# Antibody replacements at an acidic loop and nearby helices of a phage tail assembly protein

An aspartate in a short loop was the most distinctive residue of the site on this target, a phage tail assembly protein from Alteromonadales (possibly a single domain of it). The binder was an antibody Fv. All structures and binding effects described here were computed, and experiments would be needed to confirm them.

Target sequence: MTEIIKLTFPVTVDGHEYAELNMRRPKVRDRLMVDKADISESESEIRYFSHLCEVSPDIIEELDWSDFVKLREALQAFLVSRPSV

Starting design: VH: DVQLQESGPSLVKPSQTLSLTCSVTGDPITRYWWSWIRKFPGNRLEYMGYVNHNGITYYNPSLKSRISITRDTSKNQYYLDLNSVTTEDTATYYCANRHGDYWGQGTLVTVSA VL: DIVLTQSPATLSVTPGNSVSLSCRASQSIVSFLHWYQQKSHESPRLLIKFTSELESGIPSRFSGSGSGTDFTLSINSVETEDFGMYFCQQGDTSLFTFGGGTKLEIK

This is the structural model for those sequences.
Amino acid sequence: MTEIIKLTFPVTVDGHEYAELNMRRPKVRDRLMVDKADISESESEIRYFSHLCEVSPDIIEELDWSDFVKLREALQAFLVSRPSV
Amino acid sequence: DVQLQESGPSLVKPSQTLSLTCSVTGDPITRYWWSWIRKFPGNRLEYMGYVNHNGITYYNPSLKSRISITRDTSKNQYYLDLNSVTTEDTATYYCANRHGDYWGQGTLVTVSA
Amino acid sequence: DIVLTQSPATLSVTPGNSVSLSCRASQSIVSFLHWYQQKSHESPRLLIKFTSELESGIPSRFSGSGSGTDFTLSINSVETEDFGMYFCQQGDTSLFTFGGGTKLEIK
């Protein structure tokens, strides 16, 4: 199951344009993979969204802040969602 | 088509600065992120760093005190400067875009007295 | 740094046979593993990105698989033009790192 995040401000990174991202539903393992002692909290969050959206961290770093907030909101929606019956 | 060509000296003395140019044709360099990669004798590849489309750089921590990557958008070129070289910096140097779609042919730089 | 370990270091094969090349990451990189070919006197050439996405112009005899820490490049029915070096590269961090390479040579 994925959530589509439409970008208000599409990004072009290394010659490739992104107008949307697709975030998959996170598992606890996704958090553990990026919670390493050797990287900052900011770098961890970028890598986390990079893994969930399956795009290079370069793309996450180039997002407009308002679109980055959409990723945080999509993550929060997954934390409270329930399985379909 | 985007094409890349490295240029610069093939021989550099220890303690000097290695300076290379990558000339880009086919598109403005402002459309891409640009890297330097080197291949040591024995086939080990090392990613050295990049400059993004806004001119912001990232450097391999092992090189950060010695490396500088810059660009000149009017000449459609970007550059590598590696300070204080030793014989361990002998390698074939490649320019490439960040994600490896385009590579130059590579240039061998030998560091020796 | 994420360390990539490629095996074997050298692989001898008779043309027409199939081979698999291994790349193992020191930590999970999900699917952010790319494969390059480098023939003698040439620059590296991107073959596969994101584990299994075949680049345009690359023959369909090349394929990639794996996830997490274990990745494989497969070449079905090796041709003489396929001999050379193969490198894996991870793209999960700002510092890209490469495997040590596998040399594919004629048996």

Numbering is sequential along each chain. Binder residues are marked heavy or light. In the starting model, heavy CDR-H1 and CDR-H3 surrounded that aspartate, target Asp14, and the heavy chain also reached target Asp58 and Glu62. The light chain faced a mostly helical surface bearing target Met33, Arg47 and His51. Each mutant was made from the best design so far and compared with it.

## 1. Light p.Ser28Gly/p.Gly91Ile

Light Ser28 in CDR-L1 rested against target Met33, while light Gly91 in CDR-L3 grazed target Ser56 and Pro57. Predicted binding was essentially unchanged, and the starting design was kept. Light Gly28 traded the methionine contact for a backbone hydrogen bond to target Arg47, and light Ile91 only brushed target Pro57.

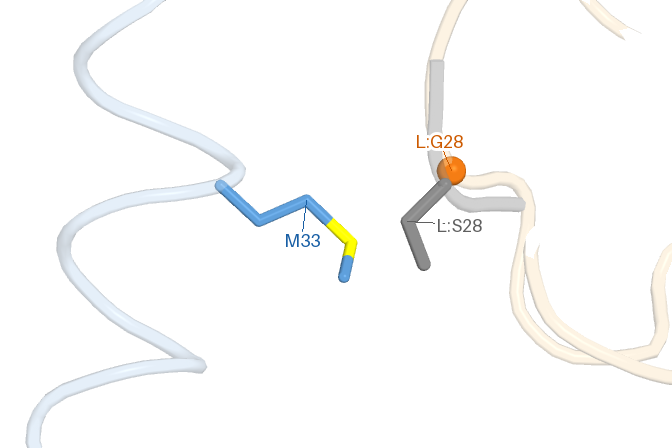
Light p.Ser28Gly beside target Met33, with the old side chain gray, the new one orange and target residues blue. Each close-up shows one of several predicted models, with close polar atoms joined by dashes; only those that persist from model to model count as bonds in the text.

## 2. Heavy p.Arg98Pro

Heavy Arg98 in CDR-H3 formed a salt bridge with target Asp58 and a backbone hydrogen bond to target Asp14. The replacement caused a large predicted loss and was discarded. The mutant could not be placed reliably on the target. Proline lacks both a positive charge and a backbone NH, and it may also have distorted the loop.

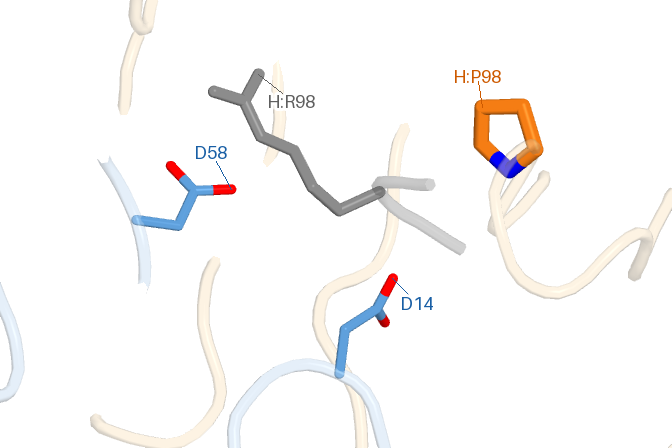
Heavy p.Arg98Pro, superposed, with target Asp14 and Asp58.

## 3. Heavy p.Asp101Ala

Heavy Asp101 in CDR-H3 lay close to target Asp14, another negative charge. Alanine made no appreciable difference to predicted binding and was not adopted. It had no persistent target contact, and any repulsion it relieved was apparently minor.

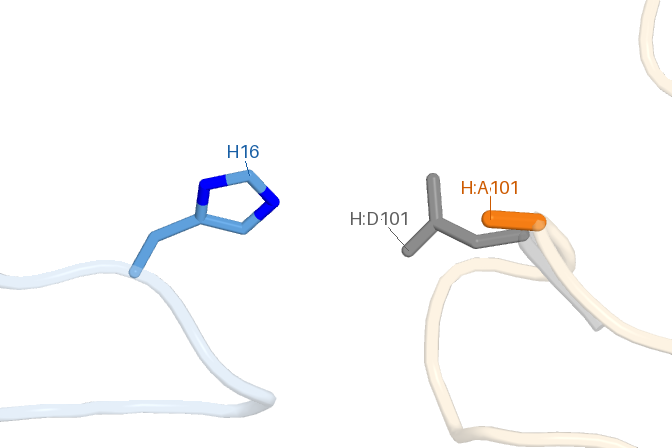
Heavy p.Asp101Ala near target His16.

## 4. Light p.Ser28Pro/p.Val30Leu

In CDR-L1, light Ser28 touched target Met33 and light Val30 leaned on target His51. The mutant was predicted to bind about as well as the starting design, which stayed in place. Light Pro28 made a backbone hydrogen bond to target Arg47, and light Leu30 kept the histidine contact. Light Phe32 gained target Ser56, but both it and light Asp92 stopped packing against target His51, so the changes may have cancelled.

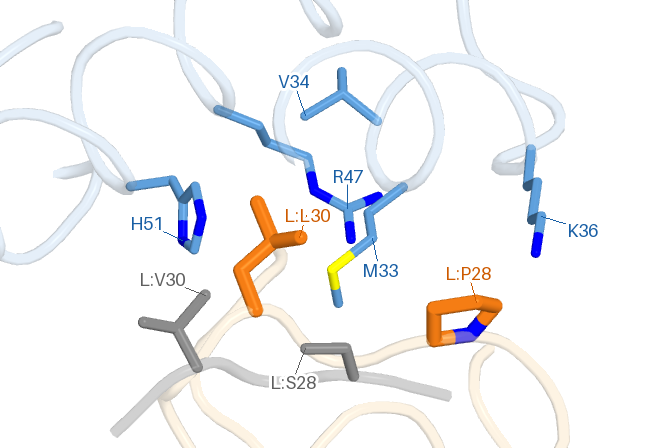
Light p.Ser28Pro/p.Val30Leu with target Met33, Val34, Arg47 and His51.

## 5. Heavy p.Trp33Ser / light p.Phe32Leu

Heavy Trp33 in CDR-H1 spanned target Val13, Asp14, Asp58 and Glu62, with its backbone hydrogen-bonded to Asp14. Light Phe32 in CDR-L1 covered target Ser50, His51, Glu54 and Val55. Predicted binding was far weaker, and the pair was dropped. No dependable complex emerged. Both chains had lost an aromatic ring, so this mutant alone could not show which mattered.

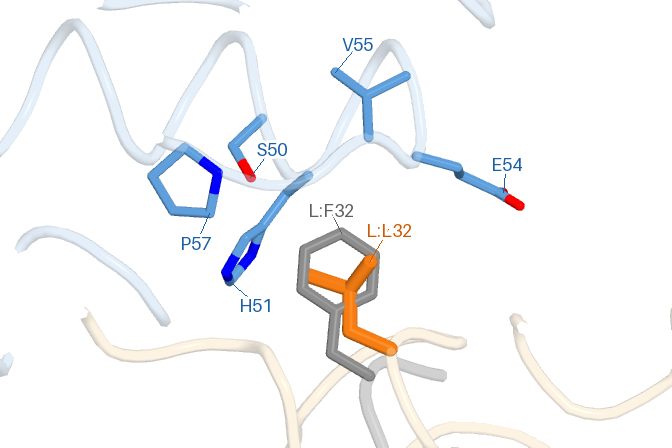
Light p.Phe32Leu with target Ser50, His51, Glu54, Val55 and Pro57.

## 6. Light p.Val30Tyr/p.Asp92Val

Light Val30 contacted target His51. Light Asp92 in CDR-L3 formed a salt bridge with target Arg47 and both hydrogen-bonded to and lay against His51. Together the replacements were predicted to improve binding, and this mutant became the best design so far.

Light Tyr30 spread across target Met33, Val34, Arg47 and His51, while light Val92 nestled against Arg47. Heavy Arg31 gained a salt bridge with target Glu17, and light Phe50 reached target Ser56. Light Ser28 lost target Met33, and light Phe32 lost target His51 and Glu54. Broader nonpolar packing may have outweighed the lost polar bonds, although neither replacement could be credited from this comparison.

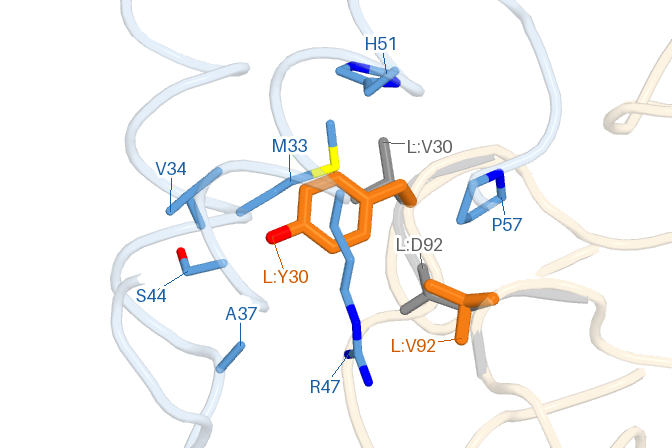
Light p.Val30Tyr/p.Asp92Val, superposed, with target Met33, Val34, Arg47 and His51.

## 7. Heavy p.Trp33Asn

Heavy Trp33 bridged target Val13 and Asp14 on one side and Asp58 and Glu62 on the other. Asparagine was predicted to impair binding severely and was rejected. The model no longer settled on a binding position. With only the tryptophan changed, the likely cause was that a small polar side chain could not replace its broad ring.

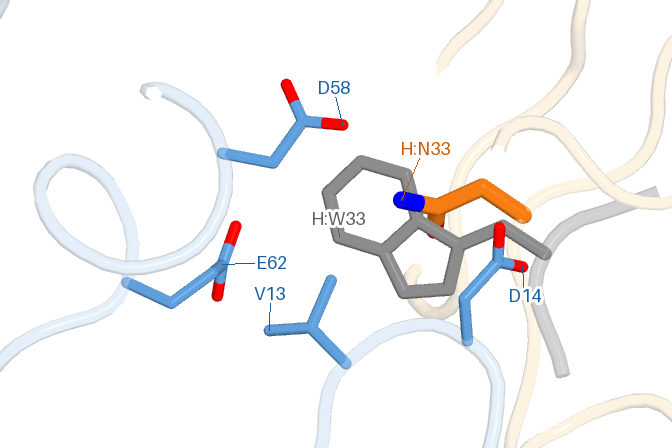
Heavy p.Trp33Asn with target Val13, Asp14, Asp58 and Glu62.

## 8. Light p.Gln27Gly

Light Gln27 in CDR-L1, initially hydrogen-bonded to target Arg47, now only skimmed it. Predicted binding stayed level, and the glutamine was retained. Glycine made no lasting target contact, suggesting that this peripheral side chain contributed little.

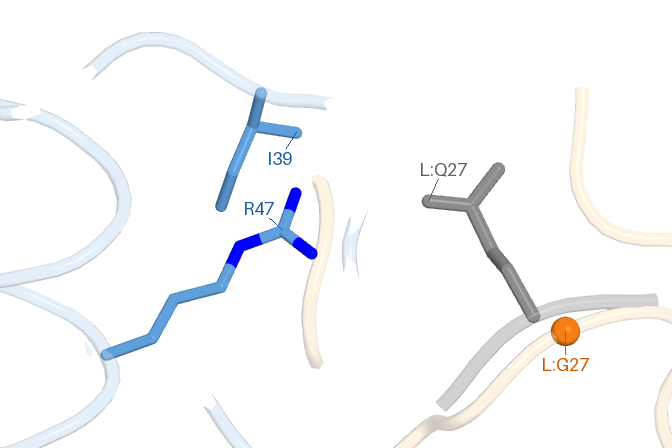
Light p.Gln27Gly near target Ile39 and Arg47.

## 9. Heavy p.Asn54Asp

Heavy Asn54 in CDR-H2 made only marginal contact with target Glu62. The mutant was predicted to bind more tightly and became the best design so far. Heavy Asp54 placed a negative charge near that glutamate, which would normally be unfavorable, but heavy His53 regained the hydrogen bond to Glu62 seen in the starting model. The aspartate may have helped orient the histidine, though the contacts did not fully explain the result.

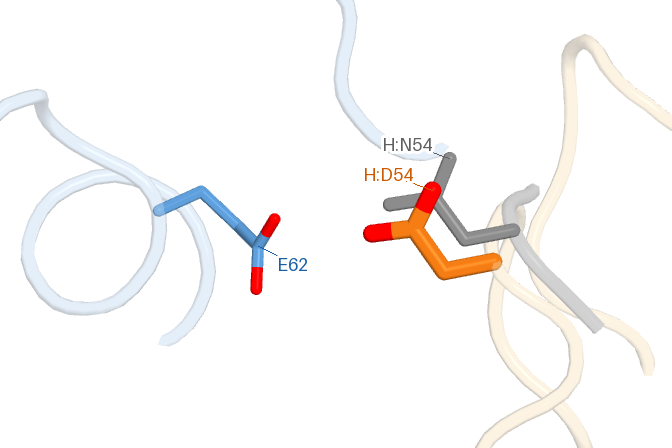
Heavy p.Asn54Asp beside target Glu62.

## 10. Heavy p.Tyr32Ile/p.Trp33His

Heavy Tyr32 in CDR-H1 lay over target Asp14 and Gly15, next to heavy Trp33 and its contacts with target Val13, Asp14, Asp58 and Glu62. A large predicted loss followed, and neither replacement was kept. The binding geometry became uncertain. Histidine's smaller ring may have been insufficient, but its effect could not be separated from that of losing the tyrosine.

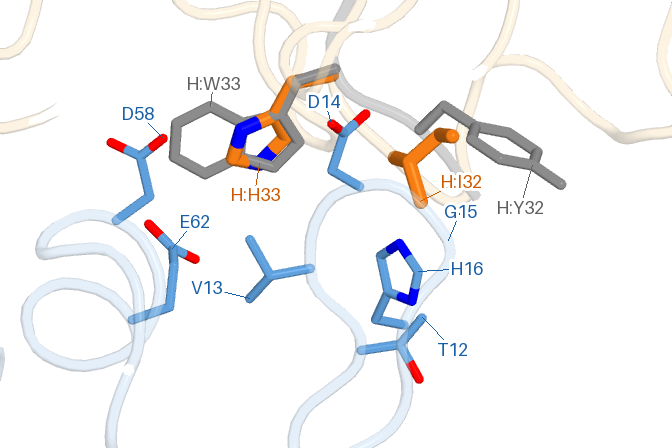
Heavy p.Tyr32Ile/p.Trp33His, superposed, with target Val13, Asp14, Gly15, Asp58 and Glu62.

## 11. Heavy p.Trp33Glu

Heavy Trp33 sat among target Val13 and the acidic Asp14, Asp58 and Glu62. With glutamate there, the antibody was predicted to bind much more weakly, so tryptophan remained. No reliable complex was obtained. Charge repulsion may have contributed, but neutral asparagine had also fared badly, pointing to loss of the large ring as the shared cause.

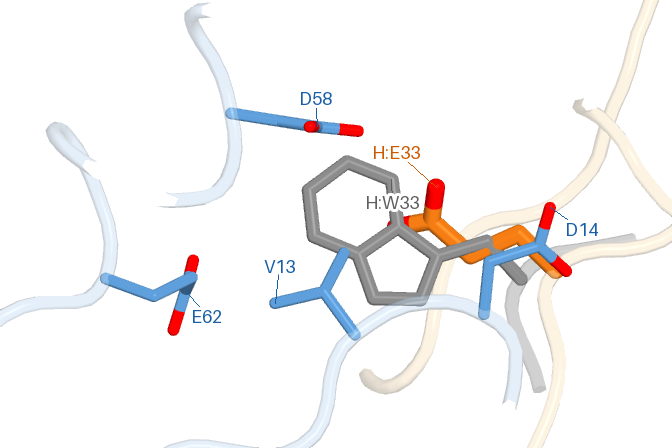
Heavy p.Trp33Glu with target Val13, Asp14, Asp58 and Glu62.

## 12. Light p.Tyr30Leu/p.Ser31Thr

Light Tyr30 covered target Met33, Val34, Arg47 and His51, and its CDR-L1 neighbor light Ser31 just reached His51. There was no clear predicted gain or loss, and the pair was not carried forward. Light Leu30 met the same residues as tyrosine, light Thr31 had no stable contact, and light Ser28 gained a hydrogen bond to the backbone of target Met33. An aromatic ring therefore seemed unnecessary at light position 30.

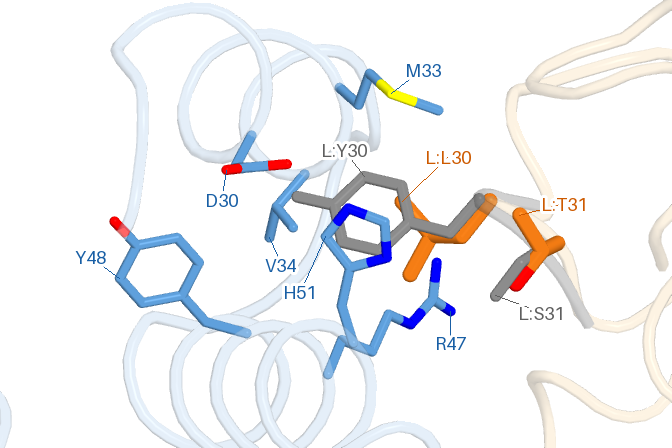
Light p.Tyr30Leu/p.Ser31Thr with target Met33, Val34, Arg47 and His51.

## 13. Light p.Val92Asp

Light Val92 rested against target Arg47. Restoring the original aspartate was predicted to impair binding, so valine stayed. The salt bridge to target Arg47 and hydrogen bond to His51 returned, light Tyr30 hydrogen-bonded to target Arg24, and light Phe32 touched target Val55. However, light Tyr30 lost target Val34, and light Phe50 lost target Val55 and Ser56.

This reversion isolated a contribution from valine. The polar bonds probably did not repay the cost of stripping water from a carboxylate and disturbing the surrounding packing.

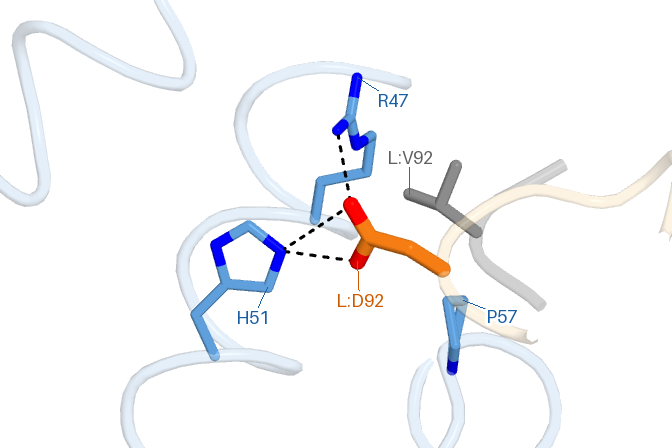
Light p.Val92Asp with target Arg47, His51 and Pro57.

## 14. Light p.Phe32Leu

Light Phe32 now contacted target Ser50 and Pro57. Predicted binding was stronger with leucine, and this mutant became the best design so far. Light Leu32 kept both contacts while its neighbors added others: light Ser28 hydrogen-bonded to the backbone of target Met33, light Tyr30 reached target Tyr48, and the light Ser31 backbone hydrogen-bonded to target His51.

The smaller side chain probably let CDR-L1 settle closer. This also implicated the tryptophan replacement in mutant 5, although the background there differed.

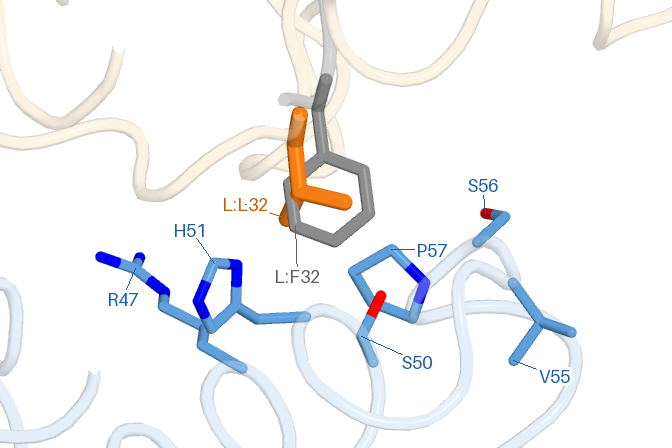
Light p.Phe32Leu with target Ser50, His51 and Pro57.

## 15. Heavy p.Tyr32Arg / light p.Phe50Leu

Heavy Tyr32 lay on target Asp14 and Gly15, and light Phe50 in CDR-L2 stretched along target Glu54, Val55 and Ser56. The mutant was predicted to bind far worse and was set aside.

Heavy Arg32 kept the tyrosine's contacts and added a hydrogen bond to the backbone of target Asp14, a residue that heavy Arg98 now also pressed against. Light Leu50, however, only grazed target Glu54. Heavy Arg31 lost its salt bridge with target Glu17, and heavy His53 separated from target Glu62. Both chains appeared to have loosened, and either replacement could have been responsible.

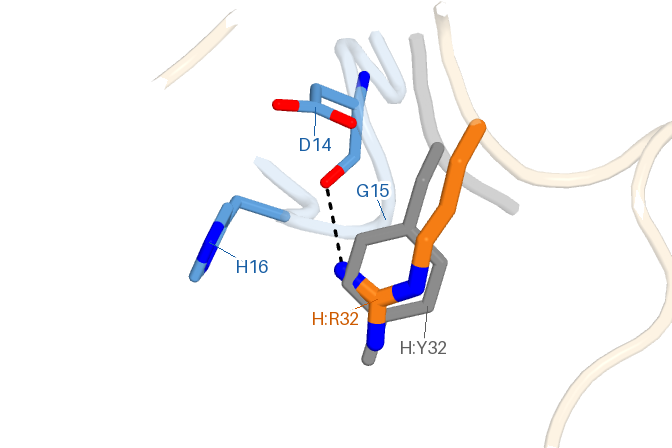
Heavy p.Tyr32Arg with target Asp14, Gly15 and His16.

## Final design

The best design overall was mutant 14, carrying heavy p.Asn54Asp and light p.Val30Tyr/p.Phe32Leu/p.Asp92Val. It showed a large predicted gain over the starting design, and its interface was modelled with confidence.

Final sequence: VH: DVQLQESGPSLVKPSQTLSLTCSVTGDPITRYWWSWIRKFPGNRLEYMGYVNHDGITYYNPSLKSRISITRDTSKNQYYLDLNSVTTEDTATYYCANRHGDYWGQGTLVTVSA VL: DIVLTQSPATLSVTPGNSVSLSCRASQSIYSLLHWYQQKSHESPRLLIKFTSELESGIPSRFSGSGSGTDFTLSINSVETEDFGMYFCQQGVTSLFTFGGGTKLEIK

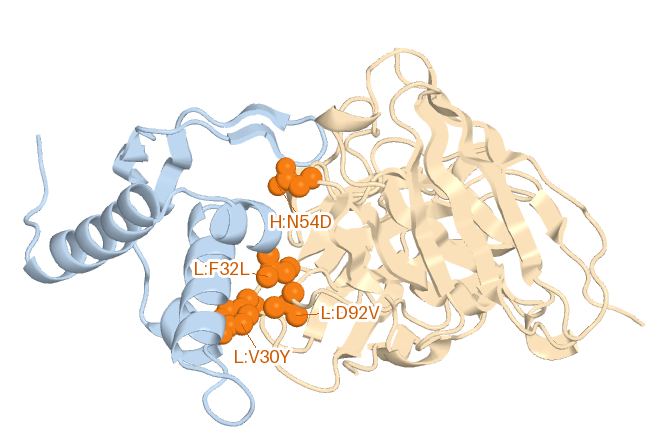
The final complex, with the target pale blue, the binder pale orange and side chains that differ from the start as orange spheres.

## What the predictions favored

On the acidic side of the site, the predictions favored the large ring of heavy Trp33 between target Asp14, Asp58 and Glu62, with heavy Arg98 pairing with Asp58. Heavy Asn97 and His99 also hydrogen-bonded to target Asp14 but were never varied. Near target Glu62, aspartate was preferred to asparagine at heavy position 54, alongside heavy His53.

On the light chain, they favored hydrophobic side chains of suitable size: valine at 92 against target Arg47, leucine at 32 against target Ser50 and Pro57, and tyrosine or apparently leucine at 30 across target Met33, Val34 and His51. Light positions 27, 28 and 91 and heavy position 101 tolerated the replacements tried.

The predictions argued against smaller polar or acidic residues at heavy 33, proline at heavy 98, and aspartate at light 92 despite its salt bridge. They also supported keeping the aromatic heavy Tyr32 and light Phe50, with less certainty because neither was replaced alone.